Nanobody substitutions against ribonuclease P protein component 4

The target is ribonuclease P protein component 4 from Candidatus Micrarchaeota.

Target sequence: MDSRRKNIIKSSVSSSIEKLLNQSRTAYSDGNLTRSIRYVRMAFELLKKHKVKLPAELKNSFCRKCCLIWIPDKTLKIKFDTKNNCLRVVCNCGYSKRL

Starting nanobody, numbered sequentially along the chain: DVQLVESGGGSVQAGGSLRLSCAASGRISSFLYMAWFRQAPGKEREFVVAIQISGLYASYADSVKGRFTISVDNAKDTVYLQMNSLKPEDTAVYYCAAIRLGPSGSGQIFYWGLGTQVTVSS

The predicted pose of the binder on its target:
């Protein structure tokens, strides 16, 4: 398998990850938290298995610690760190990271 | 290289409403977040709200939640802040901000507007 085919596979996997995260958002809005978390877990396993580089938008769409889909003011809060002049996200599970 | 211009500020009585606008010189879809901050005389700049551009989900400071609403017009590259049930404590210069990640994907780059004055009288 040459590098061109490897890049096509990573692109396909990246598309699958995005679809899973979208399905997670839908499951969350439907009230099915268990299914929502399952979709994020599946997306995270694909990301780890294939070493896919996610754009910042997708990296900031789920919690890597508890696999909760991130929806501002529902499953995370956005806070401003005045000391470091940056935005942070704080997951409902307590995990926090700089955006 | 991106310019943000706020408008819509002014004076209003307590309980009143104002709508602020923030027009961007570039594509707001290229930013991770757009945000509103405010600064009262002698105080530090205070976070008001941020909206994630890709999903249009917002996170509000507790002090404004339920009273303020952020919205986006992608076609006009403009962000709005509808401020209802205004209180004297809301008096401040309101700044629009756009947030992008730095070239390495780490660190945040803030682009700030010049601000618009909001004055709420009791």
């Amino acid at each position: 398998m040459d590098s061109r085919r490897k890049n096509i596979i990573k692109s396909s996997v990246s598309s699958s990850i995005e679809k899973l995260l979208n399905q997670s958002r839908t499951a969350y809005s439907d009230g099915n938290l268990t299914r929502s978390i399952r979709y994020v877990r599946m997306a995270f396993e694909l990301l780890k298995k294939h070493k896919v580089k996610l754009p910042a938008e997708l990296k900031n769409s789920f919690c890597r610690k508890c696999c909760l889909i991130w929806i501002p003011d529902k499953t995370l809060k956005i806070k401003f760190d005045t000391k470091n002049n940056c935005l942070r996200v704080v997951c409902n599970c307590g995990y926090s990271k700089r955006l | 290289d991106v310019q943000l211009v706020e408008s819509g500020g002014g004076s209003v009585q307590a309980g009143g409403s104002l709508r602020l606008s923030c027009a961007a010189s570039g594509r707001i879809s290229s930013f991770l977040y757009m945000a509103w901050f405010r600064q009262a005389p002698g105080k530090e700049r205070e976070f008001v709200v941020a909206i994630q551009i890709s999903g249009l989900y917002a996170s509000y400071a507790d002090s404004v939640k339920g009273r303020f609403t952020i919205s986006v017009d992608n076609a006009k590259d403009t962000v709005y802040l509808q401020m209802n049930s205004l209180k004297p404590e809301d008096t401040a210069v309101y700044y629009c901000a756009a947030i992008r990640l730095g070239p390495s994907g780490s660190g945040q780059i803030f682009y700030w507007g010049l601000g618009t004055q909001v004055t709420v009288s009791s």

Every structure and outcome here is a computed prediction, and none comes from measurement.

1. How does the Y57G/A58I candidate bind compared with its parent, the starting nanobody? It is predicted to bind more weakly. In the binder's CDR2, Y57 rests against target loop residue P72, which glycine hardly reaches, while I58 stays as peripheral as alanine was. Some packing elsewhere and the backbone hydrogen bond from binder Y60 to target K77 also disappear. Losing the ring plausibly removes support, and the parent is kept.

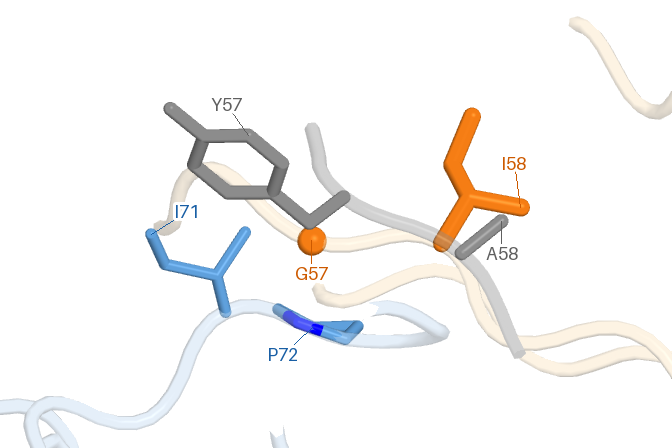
Y57G/A58I near target I71 and P72, with old side chains in gray, new ones in orange and target residues in blue. These views use one predicted model apiece and draw its polar contacts as dashes; only those that persist from model to model count as bonds in the text.

2. Could Y57W/G107T cost the binder some of its grip? No, the modelled grip tightens. Tryptophan keeps the contact with target P72 and extends to L76 and I78, a nonpolar patch suited to its broad ring. Position 107 in CDR3 makes no lasting contact as either residue, so W57 is the likelier contributor. Both substitutions pass into the new parent.

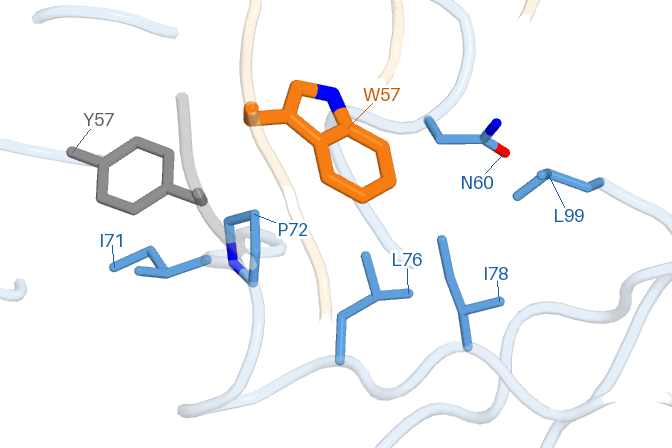
Y57W beside target P72, L76 and I78.

3. Does W57F/F110L make the association less stable? Yes, it is predicted to be far less stable, and no reliable pose emerges. In the parent, W57 covers target P72, L76 and I78, while F110 in CDR3 lies against target F80 and C86. Shrinking both side chains may leave these patches poorly covered, though their effects cannot be separated. The parent stays.

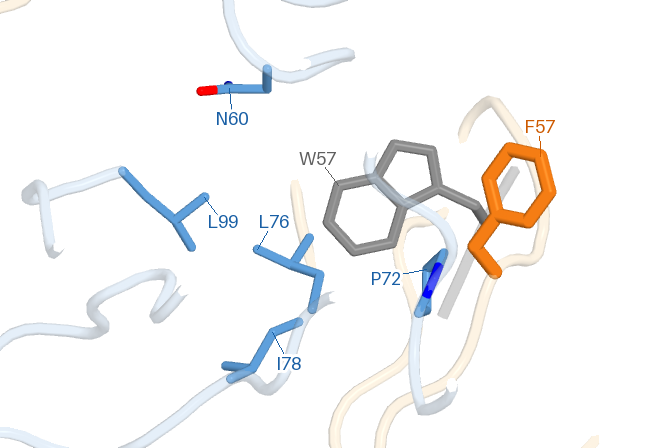
W57F near target P72, L76 and I78.

4. Does the A50M/Q108G candidate gain or lose affinity? It loses a great deal of predicted affinity and is dropped. Q108 in CDR3 lies against target strand residues C86 and L87 and hydrogen-bonds to the L87 backbone, whereas glycine only grazes target L99. M50 in CDR2 touches target I78 as alanine did, but the binder shifts and W57 leaves target L76 and I78. The missing glutamine, crowding by methionine or both could be responsible.

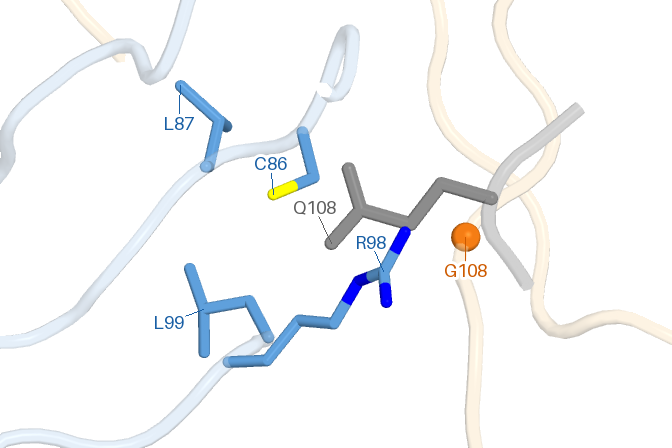
Q108G with target C86, L87, R98 and L99.

5. Could L32H/S106R give the binder a tighter hold? Yes, the computed hold is tighter. In CDR1, L32 only brushes target A56, and histidine has no persistent contact. In CDR3, serine and arginine alike merely skim target R98. These contacts do not explain the gain, but the candidate becomes the parent.

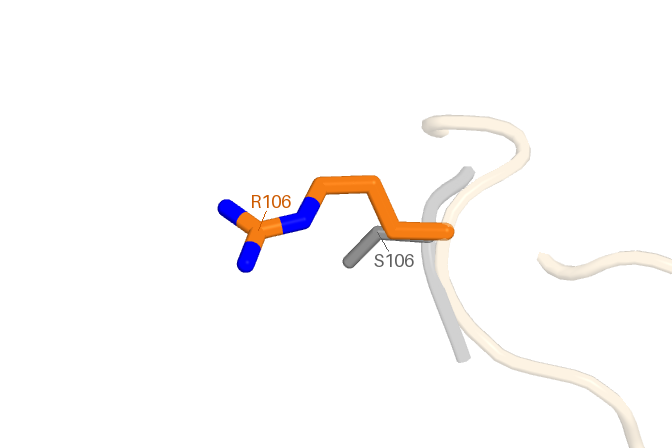
S106R, with no target residue close enough to be drawn.

6. What's the verdict on G55H/W57N? Favourable: predicted binding improves. G55 in CDR2 has no steady partner, whereas histidine lies against target helix residue R25 and hydrogen-bonds to it, as an uncharged imidazole can. N57 gives up tryptophan's contacts with target L76 and I78 and sits against I71 and P72. Elsewhere, binder Y33 gains contact with target I78, and binder L101 with target A56 and L99. The new polar bond may drive the gain, and a large ring at 57 is evidently dispensable in this setting. Both substitutions are carried forward.

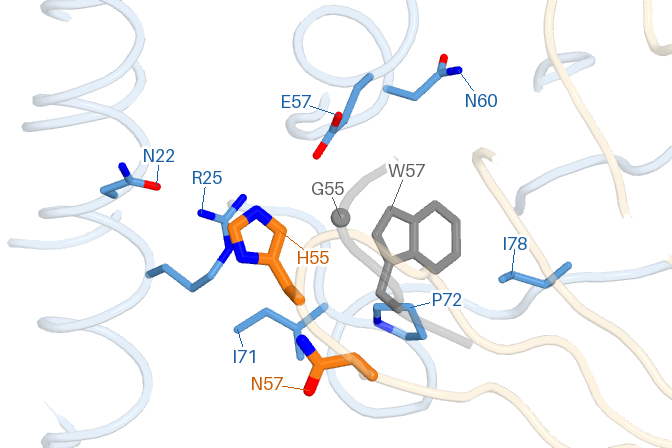
G55H/W57N with target R25, I71, P72 and I78.

7. How does the L101I/R106K candidate bind compared with the parent? It is predicted to bind about as well. In CDR3, isoleucine covers target A56 and L99 just as leucine does. Lysine keeps the positive charge at 106 but loses the backbone hydrogen bond that R106 now makes to target R98. These conservative changes seem tolerated together, and the parent is retained.

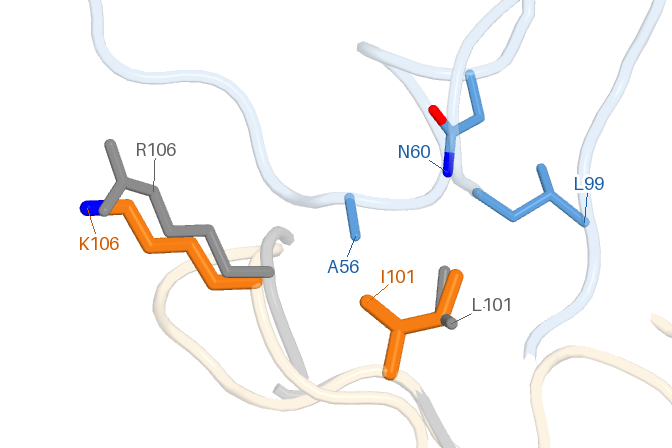
L101I/R106K with target A56, N60 and L99.

8. Could S59F/I99K cost the binder some of its grip? Yes, the predicted grip loosens sharply, with no dependable pose. S59 in CDR2 fits against target I78 and hydrogen-bonds to its backbone and to target D73. Phenylalanine is much bulkier and lacks the hydroxyl. In CDR3, lysine puts a charge where binder I99 meets the nonpolar target L87. Either change could be disruptive, and neither is kept.

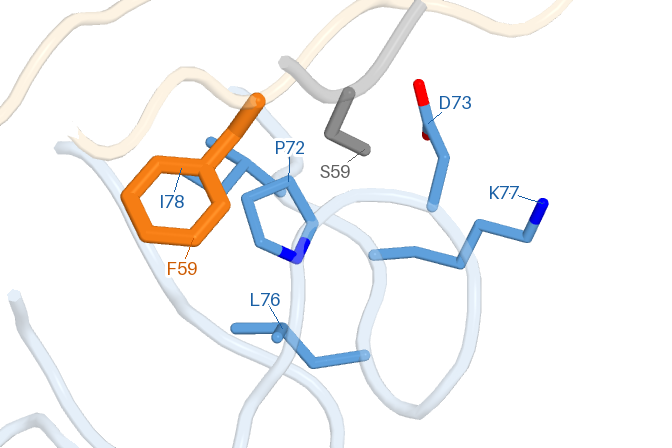
S59F near target D73, K77 and I78.

9. Does Y33F/S59D make the association less stable? Yes, much less stable in the model. F33 in CDR1 preserves tyrosine's packing against target I78 and L99. D59 hydrogen-bonds to the backbone of target D73, but loses the bond to the I78 backbone and brings a negative charge close to that of D73. Binder Y60 also loses its backbone bonds to target D73 and K77. Repulsion is a plausible cause, although the missing tyrosine hydroxyl may contribute. The parent stands.

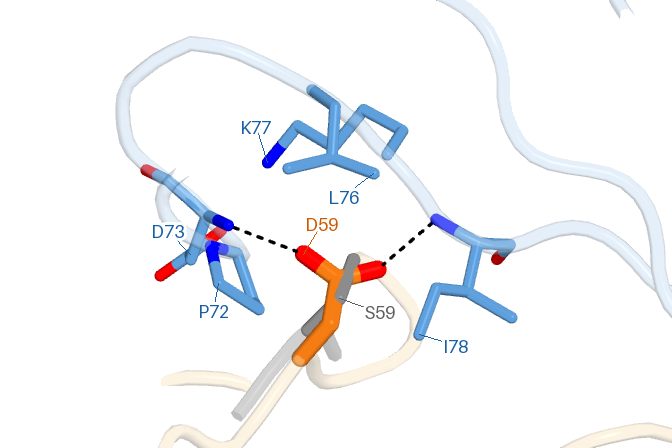
S59D beside target P72, D73 and I78.

10. Does the S59P/G105I candidate gain or lose affinity? Predicted affinity falls steeply, and the model finds no convincing pose. Proline has neither a hydroxyl nor a backbone NH to sustain serine's bonds with target D73 and I78. Isoleucine adds bulk and may stiffen CDR3 where G105 only brushes target L99. The candidate is set aside, with the cause unresolved.

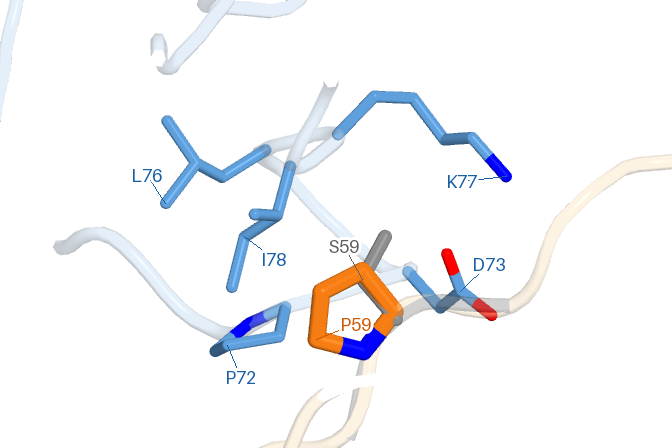
S59P laid onto the parent's pose, near target D73 and I78.

11. Could G105A/Q108N give the binder a tighter hold? No, the predicted hold is looser. A105 gains contact with target R98, and a backbone bond to target K59 moves from binder S104 to P103. N108 retains the parent's hydrogen bond to the target L99 backbone, but loses the one to L87 and the packing against C86 and L87. Asparagine, one carbon shorter than glutamine, probably cannot span both sites. The parent is unchanged.

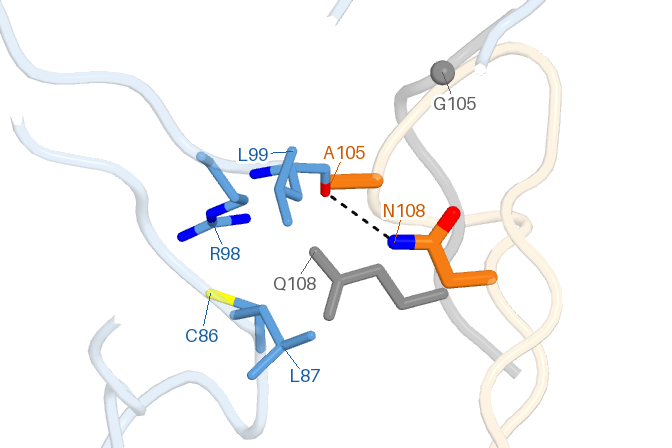
G105A/Q108N with target C86, L87, R98 and L99.

12. What's the verdict on T107K/Q108I? Strongly unfavourable, with much weaker predicted binding and no trustworthy pose. T107 has no regular target partner, but Q108 bonds to the backbone of target L87 and L99, which an isoleucine side chain cannot do. That loss is the likelier explanation, though the added charge is not tested alone. Neither substitution is adopted.

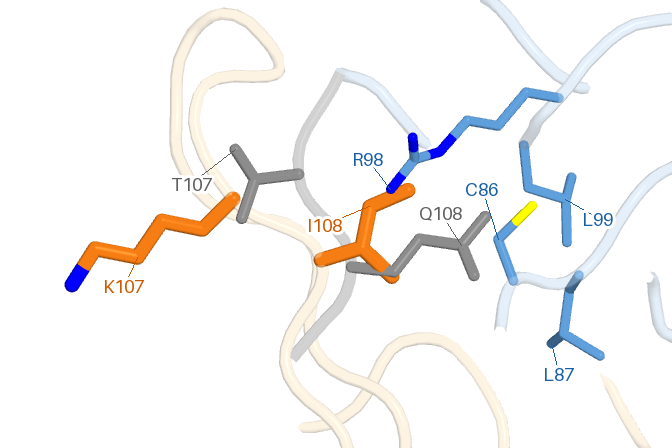
T107K/Q108I laid onto the parent's pose, near target C86, L87 and L99.

13. How does the Y33F/H55W candidate bind compared with the parent? It is predicted to bind far more weakly. F33 again keeps its contacts with target I78 and L99. W55 still lies against target R25 but loses histidine's hydrogen bond, perhaps because its ring nitrogen can donate a bond but not accept one. Since Y33F also appears in candidate 9, a role for the tyrosine hydroxyl remains possible. The parent is kept.

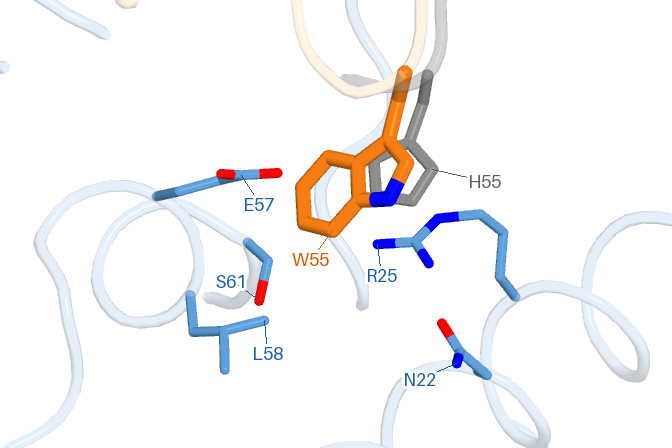
H55W with target N22, R25 and E57.

14. Could A50V/S59R cost the binder some of its grip? Yes, the modelled grip loosens. Arginine might seem a natural partner for target D73, yet it forms no salt bridge and only rests against P72 and I78, without serine's hydrogen bonds. The binder shifts: position 50 trades target I78 for L87 and L99, and H55 moves from target R25 to E57. The larger side chains may not fit the original arrangement, and both are discarded.

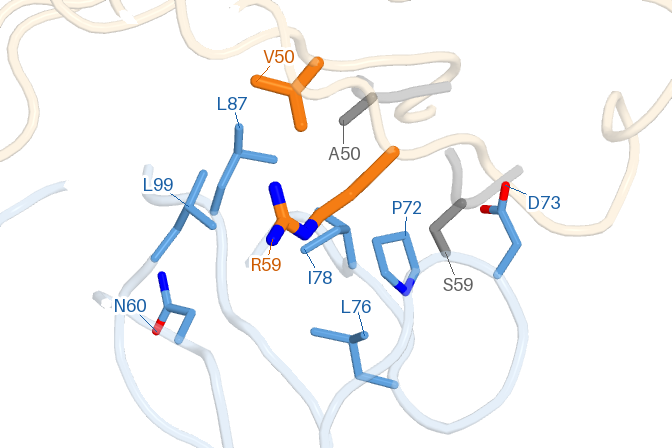
A50V/S59R with target P72, D73, I78, L87 and L99.

15. Does S59N/F110L make the association less stable? Yes, computed stability drops greatly, and the pose is uncertain. Asparagine is polar but may be too large to reproduce serine's bonds to target D73 and I78. Leucine removes the aromatic ring that meets target F80 and C86, as in candidate 3, so either substitution could account for the result. The parent remains.

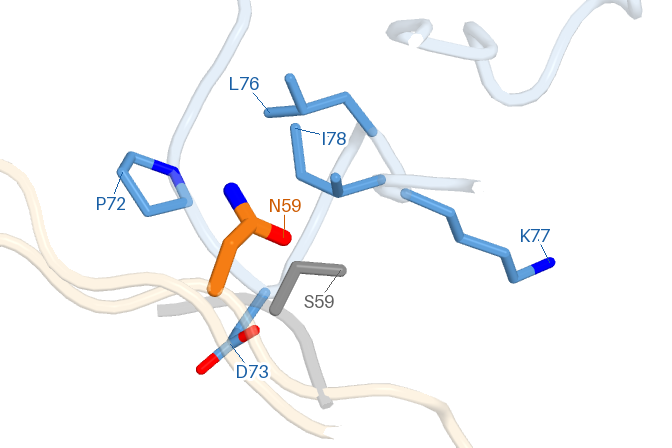
S59N near target D73, K77 and I78.

16. Does the A58S/S59R candidate gain or lose affinity? It loses heavily in predicted affinity and yields no credible pose. A58 makes only glancing contact with target P72 and D73, so suspicion falls mainly on replacing the small, hydrogen-bonding S59 with a long, charged side chain. The outcome is poorer than with S59R in candidate 14, so the accompanying substitution seems to matter too. The parent is retained.

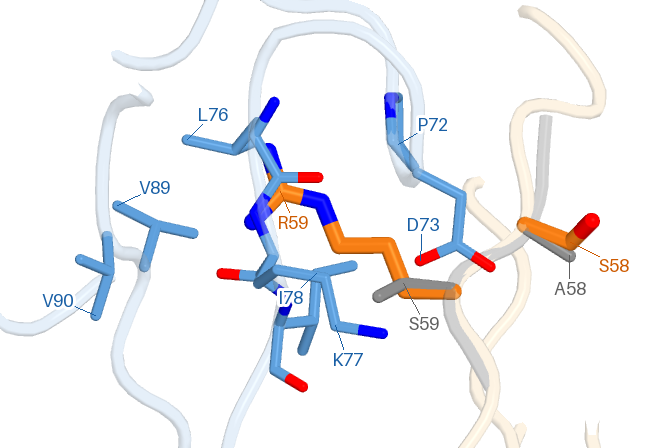
A58S/S59R laid onto the parent's pose, near target P72, D73 and I78.

The best design overall is candidate 6, which differs from the start by L32H/G55H/Y57N/S106R/G107T. It is predicted to bind far better than the starting nanobody, and its interface is modelled with confidence.

Final sequence: DVQLVESGGGSVQAGGSLRLSCAASGRISSFHYMAWFRQAPGKEREFVVAIQISHLNASYADSVKGRFTISVDNAKDTVYLQMNSLKPEDTAVYYCAAIRLGPSGRTQIFYWGLGTQVTVSS

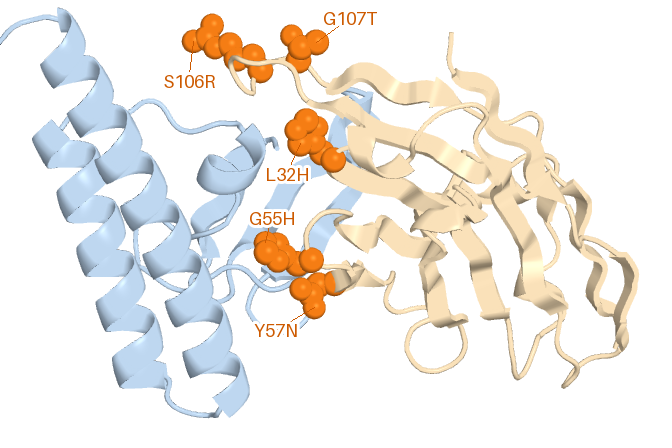
The final complex, with the target in pale blue, the binder in pale orange and side chains that differ from the start as orange spheres.

The predictions favor a binder that covers the target's nonpolar I78, F80, L87 and L99 with aromatic and aliphatic side chains, here Y33, F37, F47, I99, L101 and F110, alongside a small A50. Around these, they favor well-fitted polar groups: serine at 59 for target D73 and the I78 backbone, glutamine at 108 for the target L87 and L99 backbone, and histidine at 55 for target R25. Binder S54 adds a hydrogen bond to target E57, while framework D62 and K65 form salt bridges with target K77 and D73. Position 57 appears to need a side chain that reaches target P72, but it need not be aromatic, and conservative changes at 101 and 106 seem tolerated.

The predictions argue most consistently against replacing S59 or Q108, whether to add bulk, add charge or shorten the reach. They also discourage enlarging A50, removing the ring at 110 or the hydroxyl at 33, and placing tryptophan at 55 or lysine at 99. Every substitution is tested alongside another, so these preferences for single positions remain inferences.